# Building a helical minibinder against YbeY, one mutation at a time

The target here is the endoribonuclease YbeY from Thermanaerovibrio, possibly just one domain of it. YbeY is a conserved bacterial enzyme linked to ribosomal RNA maturation. The binder is a 77-residue helical minibinder.

Target sequence: MSISGSVPPLFEDLKETLEGAWERFLREHRSLIPHQVEGVEVSLSFVEPEAMREVNLKYRQVDSSTDVLSFPLWEEDGRFSPPVGWRWLPLGDVLVCVQDVEPLGEGDRARGVLLVIHHGFLHLLGFDHGDEEQRREMWLLQDELMGFTV

Starting binder sequence: MKSKEEIIEELLEEFAEAAKELAKEYGFPEALAEEFAQRVQKSSAFKALKENGSPSDIVEFFLKQLPPFERMLRRLQ

Modelled complex:
Amino acid sequence: MSISGSVPPLFEDLKETLEGAWERFLREHRSLIPHQVEGVEVSLSFVEPEAMREVNLKYRQVDSSTDVLSFPLWEEDGRFSPPVGWRWLPLGDVLVCVQDVEPLGEGDRARGVLLVIHHGFLHLLGFDHGDEEQRREMWLLQDELMGFTV
Amino acid sequence: MKSKEEIIEELLEEFAEAAKELAKEYGFPEALAEEFAQRVQKSSAFKALKENGSPSDIVEFFLKQLPPFERMLRRLQ
């Protein structure tokens, strides 16, 4: 498990924490990725609100900033469709705008940032929240990931 | 004078060639790069740019896809 991209020094410890949680998640959900895959990579970038607004307008036709955007590399018709036989698999990009992240519970912004990053990670694997069943599934998986995050 | 579709096709060819050059540089067959380029074309992100983006948006998108492909090649080498 590897995280690449522009991660500010303030969030460097976050990178290792996420790698640990995602590695455990994939180990416990091995059927989500091809059997031959020995490791995966996620590009994680922190962006300012104006940059996020530009990306959201460009890709989603929404002229506003948002907390997280994901760009799955292996998506076909809304499904996770990675190549077969690759031993190392890049999953795509997760972009985070901390300024738009809602604090969790007791004003815990750091936990809010973790939650939206896990949300972005699940999108790279083809999970979505277009209906109530999908939203419940994503919420359960996000909760599981948060439980792996020490 | 080129249509939007003709410009996009040329950009796709250039992207595929750049991926092939990377695969060759790391000692991998062109078929690996061809598979990569085909799957990038199927992404919702590319489809959104094809429909609503400029040619420069598509160039920027393709350039962003090459570093993760190169990192994968390095790990397999």

Every structure and every outcome below is computed, from modelled interfaces; nothing has been measured at the bench.

In the starting model, three binder helices face the target. Helix 2 covers a stretch rich in aromatics and prolines: binder L32 and F36 pack on target W86, F36 also reaches target L73 and W74, and binder R39 packs on target W74 and P83 while its side chain hydrogen-bonds to the backbone of target S81. Binder K42 pairs with target E76.

Helix 3 begins at target E75, held by binder S44, and runs on to target K58 and Y59, where binder L49 packs. Helix 4 adds charge pairs, binder D57 and E60 with target K58 and binder R71 with target E41, plus nonpolar packing from binder M72 and L76 around target W86, R87, W88 and P90.

Each candidate below is built on the template, meaning the best design so far, and compared with it.

## R71M

The R71M variant is predicted to show much weaker binding than the template, which stays as it is. In the template, binder R71 on helix 4 forms a salt bridge with target E41 and hydrogen-bonds to target S4. Methionine is a fairly long side chain too but has no charge, so it can't replace that ion pair, which is a likely reason for the drop. The model doesn't place the variant reliably, so its new contacts can't be read.

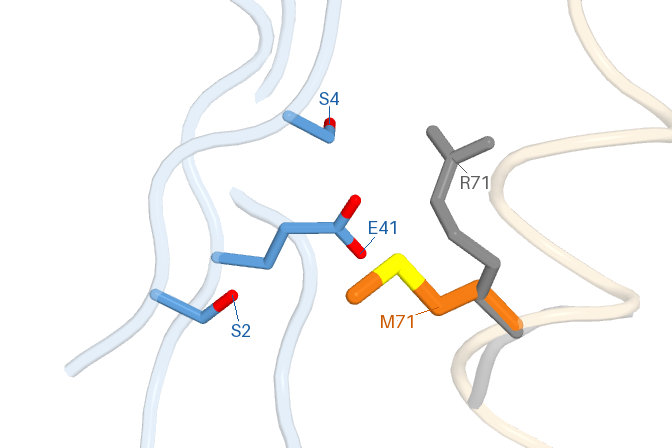
Close-up of R71M laid onto the earlier design's pose, with the old side chain in gray, the new one in orange and target residues S2, S4 and E41 in blue. Only one of the repeated predictions is pictured each time, with dashes for its possible hydrogen bonds; the text goes by what most predictions agree on, which may be fewer bonds.

## R71Q

Re: R71Q on this binder — it is predicted to bind the target far more loosely, and the template is kept. Glutamine is polar and can hydrogen-bond, but it is neutral. The salt bridge from binder position 71 to target E41 is therefore unavailable again, which probably matters here. This placement is also too uncertain to say what Q71 touches.

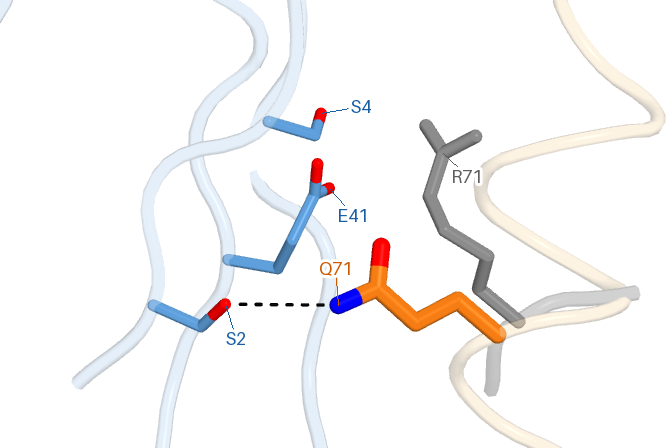
Close-up of R71Q, with target residues S2, S4 and E41 drawn.

## L49M

Consider L49M. Relative to the template, the predicted affinity of this binder for the target is lowered, so leucine stays. Binder L49 sits on helix 3 and packs on target K58 and Y59. M49 keeps Y59 but loses K58, while nearby binder N52 picks up a hydrogen bond to target Q61. The lost packing may outweigh that gain.

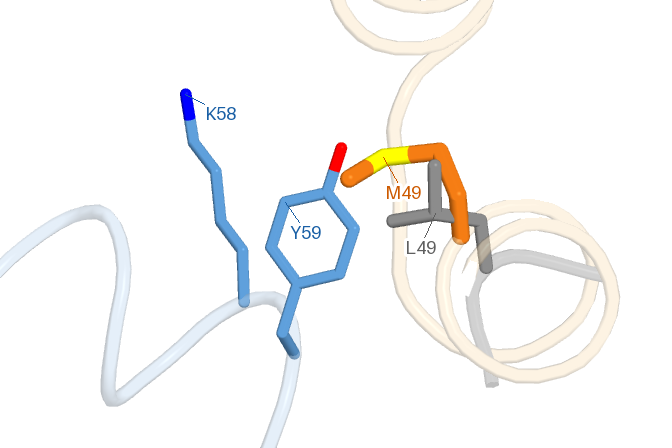
Close-up of L49M, with target residues K58 and Y59 drawn.

## L49V

L49V probably impairs binding, and by a large margin in the prediction; the template is unchanged. Valine is nonpolar like leucine but shorter, so it may not fill the space against target K58 and Y59. That is only an inference, because the modelled complex is too unsure for V49's contacts to be trusted.

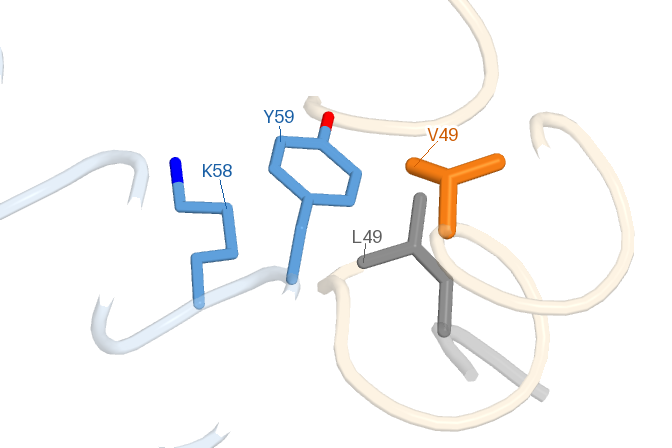
Close-up of L49V, with target residues K58 and Y59 drawn.

## F36Y

As a result of F36Y, predicted affinity increases strongly, and Y36 is carried forward in the new template. Binder position 36, on helix 2, packs on target L73, W74 and W86 both before and after. The mutation keeps the aromatic ring and adds a hydroxyl. That polar group may suit the edge of this surface, but no new partner shows up for it, so the contacts alone don't explain the size of the gain.

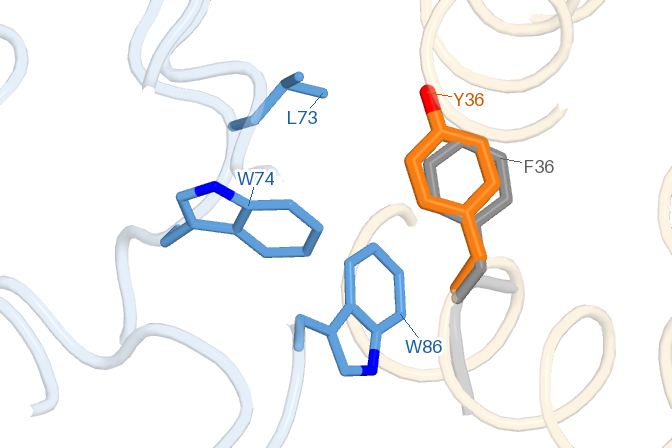
Close-up of F36Y, with target residues L73, W74 and W86 drawn.

## E60A

Entry type: variant. Change: E60A. Verdict: predicted to be strongly destabilizing for binding, so E60 stays. On helix 4, binder E60 forms a salt bridge with target K58. Alanine has no charge and no steady contact with the target. Binder P68 gains packing on target P90 and binder F69 on target W86, yet the candidate still falls well short. Losing the charge pair is the likeliest cause.

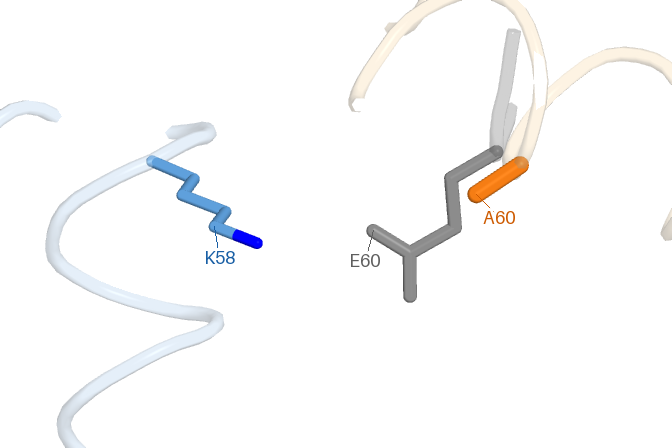
Close-up of E60A, with target residue K58 drawn.

## E60D/R75V

The E60D/R75V variant is predicted to show far weaker binding than the template, which is retained. Binder D60 keeps the negative charge on a shorter side chain and no longer holds target K58. Binder V75 still packs on target W88, as R75 did. Elsewhere, binder K42 stops packing on target E76 and binder L49 on target K58. The lost salt bridge at position 60 is a plausible contributor, but the two mutations can't be separated here.

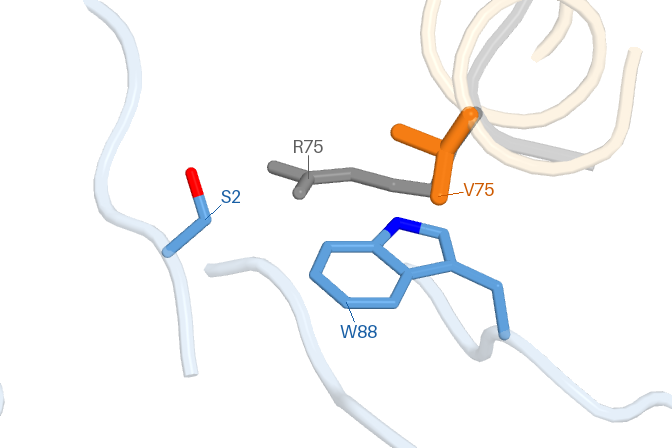
Close-up of R75V, with target residues S2 and W88 drawn.

## F61K

Re: F61K on this binder — it is predicted to bind the target more loosely, so F61 remains. Binder F61, on helix 4, packs its aromatic ring on target Y59. K61 makes only marginal contact there. Swapping a large nonpolar ring for a charged, flexible chain probably gives up useful packing against the tyrosine.

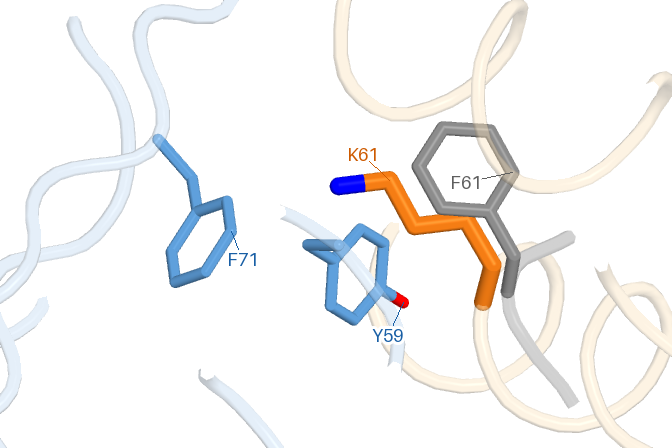
Close-up of F61K, with target residues Y59 and F71 drawn.

## S44Y/P68V

Consider S44Y/P68V. Relative to the template, the predicted affinity of this binder for the target is greatly lowered, and neither mutation is kept. Binder S44 bonds to target E75 through both its backbone and its side chain; Y44 loses both and instead reaches the backbone of target Y59. Binder V68 now packs on target P90.

Other contacts shift too: binder E60 loses its salt bridge with target K58, and binder F61 loses Y59. Tyrosine's bulk may have forced some of this, but the pair was only tried together.

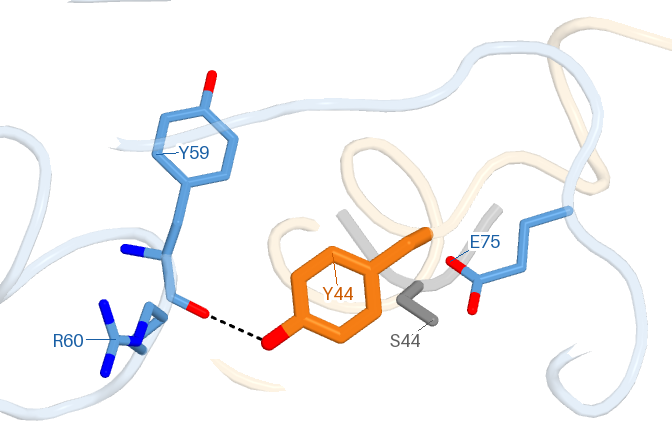
Close-up of S44Y, with target residues Y59, R60 and E75 drawn.

## L76M

L76M probably makes no difference to binding, according to the prediction, and the template keeps leucine. Near the end of helix 4, binder L76 packs on target R87 and W88. M76 holds both, adds target W86, and its backbone hydrogen-bonds to R87. Meanwhile binder E35 loses its hydrogen bond to target W86. Both side chains are nonpolar and similar in size, which fits an even result.

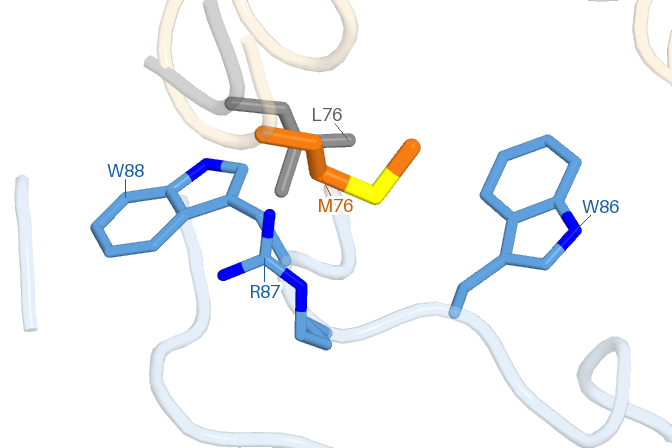
Close-up of L76M, with target residues W86, R87 and W88 drawn.

## S43M/L49D

As a result of S43M/L49D, predicted affinity decreases sharply; the template stands. Binder S43, in the loop before helix 3, only grazes target P72 and E75, whereas binder L49 packs on target K58 and Y59. The pose is too uncertain to give new contacts for either residue. A charged aspartate is a poor substitute for leucine against Y59, which may be part of the story, but the share due to S43M is unknown.

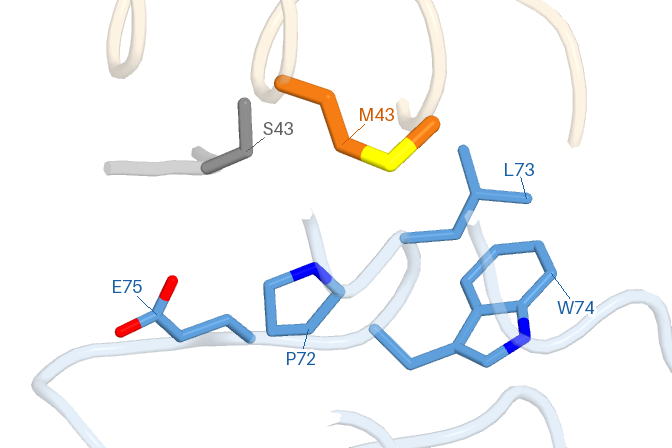
Close-up of S43M laid onto the earlier design's pose, with target residues P72, L73, W74 and E75 drawn.

## L32Y/L49A

Entry type: variant. Change: L32Y/L49A. Verdict: predicted to be strongly destabilizing for binding, so both leucines stay. Binder L32 packs on target W86 from helix 2, and binder L49 on target K58 and Y59 from helix 3. Alanine removes most of the side chain at 49, which could cost packing. The model is unsure of the complex, and nothing here isolates the effect of Y32.

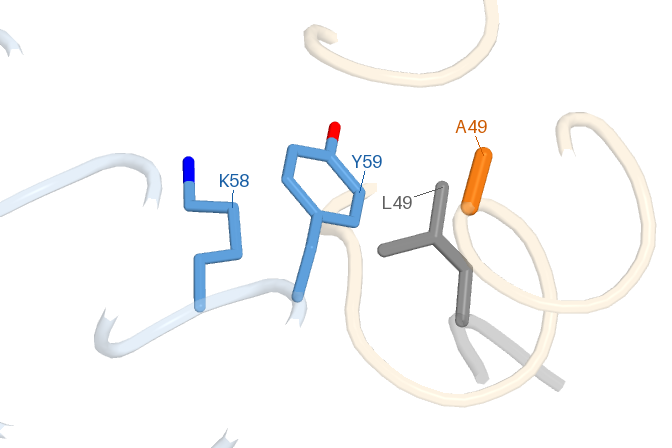
Close-up of L49A, with target residues K58 and Y59 drawn.

## R39K

The R39K variant is predicted to show weaker binding than the template, which keeps arginine. On helix 2, K39 still packs on target W74 and its side chain still hydrogen-bonds to the backbone of target S81, with an added bond to the S81 side chain. It no longer packs on target P83, and binder Y36 loses target L73. Positive charge is kept, so the smaller surface of lysine's head group may be what hurts.

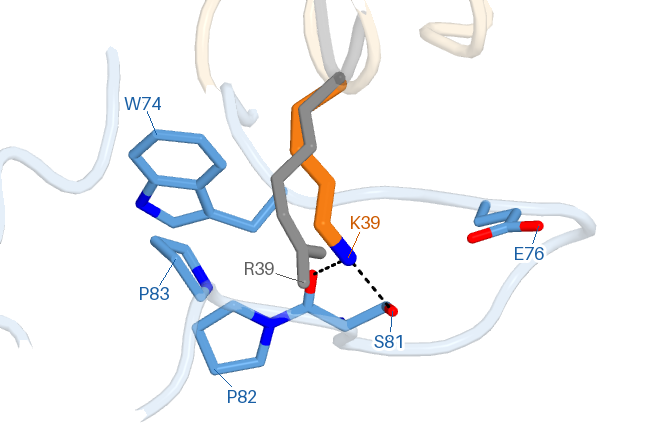
Close-up of R39K, with target residues W74, E76, S81, P82 and P83 drawn.

## L32M/S44K

Re: L32M/S44K on this binder — it is predicted to bind the target more tightly, and both mutations join the template. Binder M32 keeps the packing on target W86. K44 keeps its backbone hydrogen bond to target E75 but gives up the one from the serine side chain.

Around them, binder E35 trades its bond to W86 for packing on target P83, and binder R39 adds a hydrogen bond to the S81 side chain. A positive lysine near negative E75 is a reasonable source of benefit, though the two mutations arrive together and the credit can't be divided.

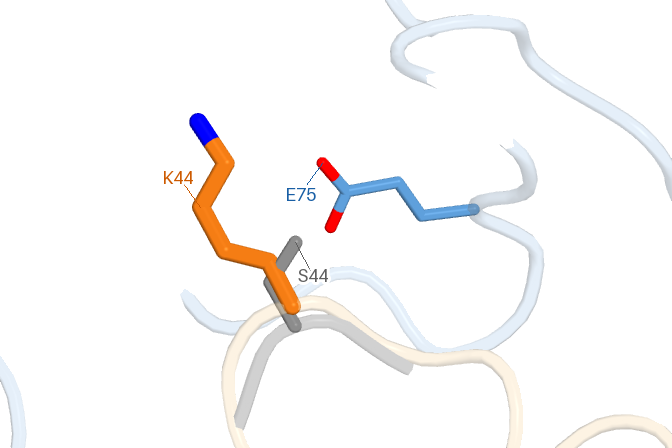
Close-up of S44K, with target residue E75 drawn.

## D57Q/E60L

Consider D57Q/E60L. Relative to the template, the predicted affinity of this binder for the target is greatly lowered, so both acids stay. Binder D57 and E60 each form a salt bridge with target K58. Glutamine and leucine are both uncharged, leaving that lysine without either partner, which probably explains much of the loss. The variant's own placement isn't dependable.

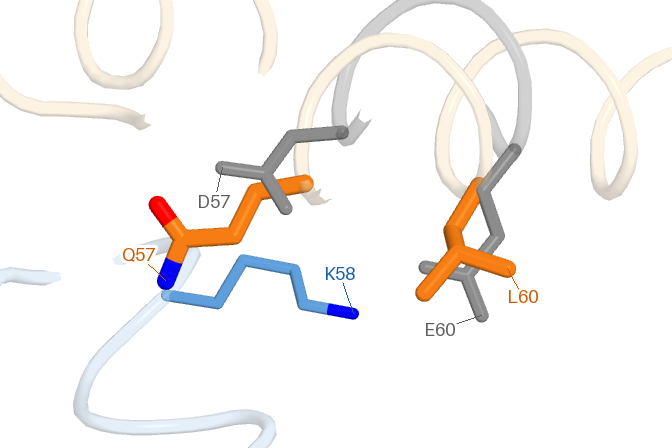
Close-up of D57Q and E60L, with target residue K58 drawn.

## E35K

E35K probably impairs binding, and the predicted loss is large; E35 is kept. K35 still packs on target P83, just as E35 does. The changes are next door: binder R39 gains a salt bridge with target E76 and packing on target S81, but loses its packing on P83 and its bond to the S81 side chain. These mixed shifts don't account for so large a drop.

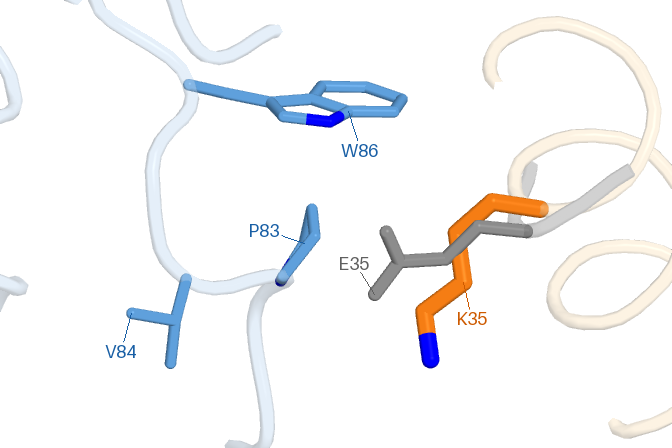
Close-up of E35K, with target residues P83, V84 and W86 drawn.

## S43T

As a result of S43T, predicted affinity increases, and T43 enters the template. Serine here barely meets the target, while threonine packs on target L73. Binder A45 also gains packing on target F71, and binder R39 gives up its bond to the S81 side chain. Threonine's extra methyl group is a likely source of the new nonpolar contact.

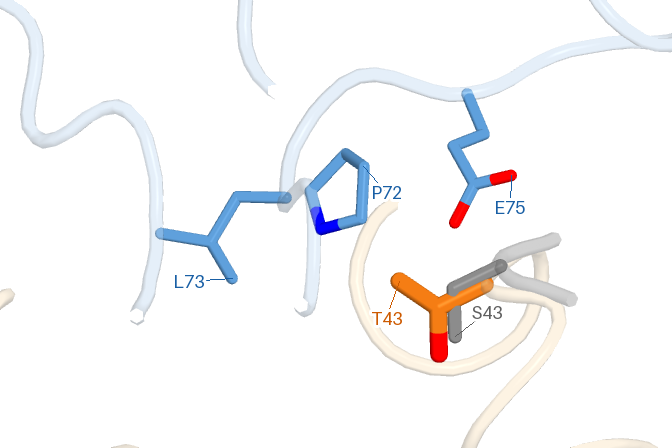
Close-up of S43T, with target residues P72, L73 and E75 drawn.

## E35G/Q65H

Entry type: variant. Change: E35G/Q65H. Verdict: predicted to be strongly destabilizing for binding, so the template is unchanged. G35 has no side chain to pack on target P83, and H65 only skims target L73, as Q65 did. Binder Y36 also loses L73, and binder R71 loses both its contacts with target S4. Glycine tends to loosen helices, which might contribute, but the two mutations aren't separated.

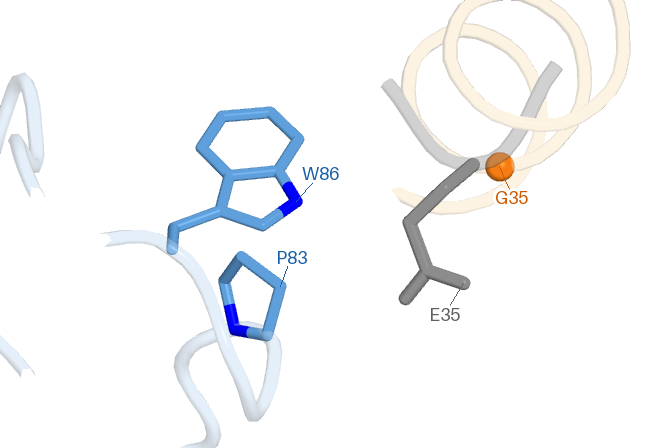
Close-up of E35G, with target residues P83 and W86 drawn.

## A48E

The A48E variant is predicted to show weaker binding than the template, which keeps alanine. Binder position 48, on helix 3, packs on target Y59 either way, and E48 even gains a hydrogen bond to target Q61. The contacts therefore don't explain the decline. One possibility is the cost of pulling a charged group out of water.

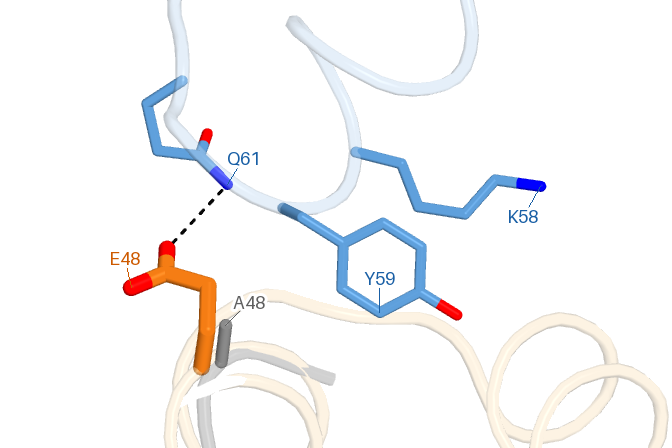
Close-up of A48E, with target residues K58, Y59 and Q61 drawn.

## The final design

The best design is the template that came out of S43T. It carries L32M, F36Y, S43T and S44K, and is predicted to bind far better than the starting binder. The modelled interface is confident, but whether it binds in reality is unknown.

Final binder sequence: MKSKEEIIEELLEEFAEAAKELAKEYGFPEAMAEEYAQRVQKTKAFKALKENGSPSDIVEFFLKQLPPFERMLRRLQ

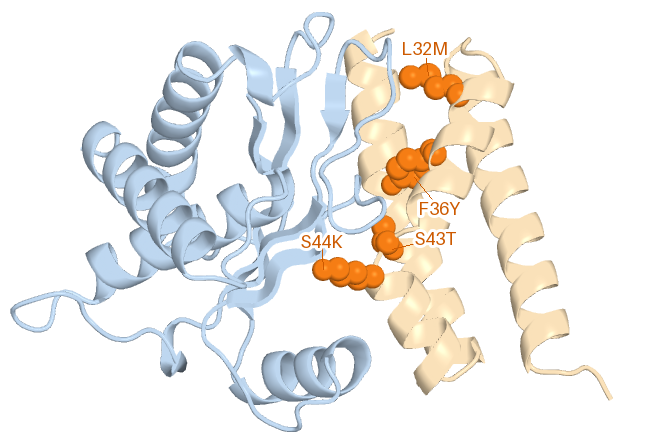
The whole final complex, with the target in pale blue, the binder in pale orange and the side chains that differ from the start as orange spheres.

## What this target wants from a binder

The predictions favor opposite charges facing two target residues. Target K58 wants acids: binder E60 looks important, since alanine loses the salt bridge and falls far behind, and the paired variants with aspartate or leucine there do no better. D57 probably helps, though it was only changed alongside E60. Target E41 wants a positive partner, and neither methionine nor glutamine replaces R71.

Elsewhere, the surface favors well-fitted nonpolar and aromatic side chains. Against target K58 and Y59, keep leucine at binder 49: methionine is worse, valine far worse, and the paired variants with alanine or aspartate also fall far behind. Keep the aromatic ring at 61 and the small alanine at 48. Against target L73, W74 and W86, tyrosine at 36 is strongly preferred to phenylalanine, even though the contacts don't show why. At 76, leucine and methionine look interchangeable.

Near target E75 and the S81 to P83 stretch, arginine at 39 is favored over lysine, and threonine at 43 over serine. Lysine at 44 and methionine at 32 are good as a pair, with their separate shares unresolved. Keep glutamate at 35: lysine is much worse, and glycine does badly in a paired variant.

Above all, the predictions favor keeping the charges that face K58 and E41, and not trimming the leucine over Y59. Be wary, too, of counting contacts as proof: E60A, E35K and A48E all gain some and are still predicted to bind less well.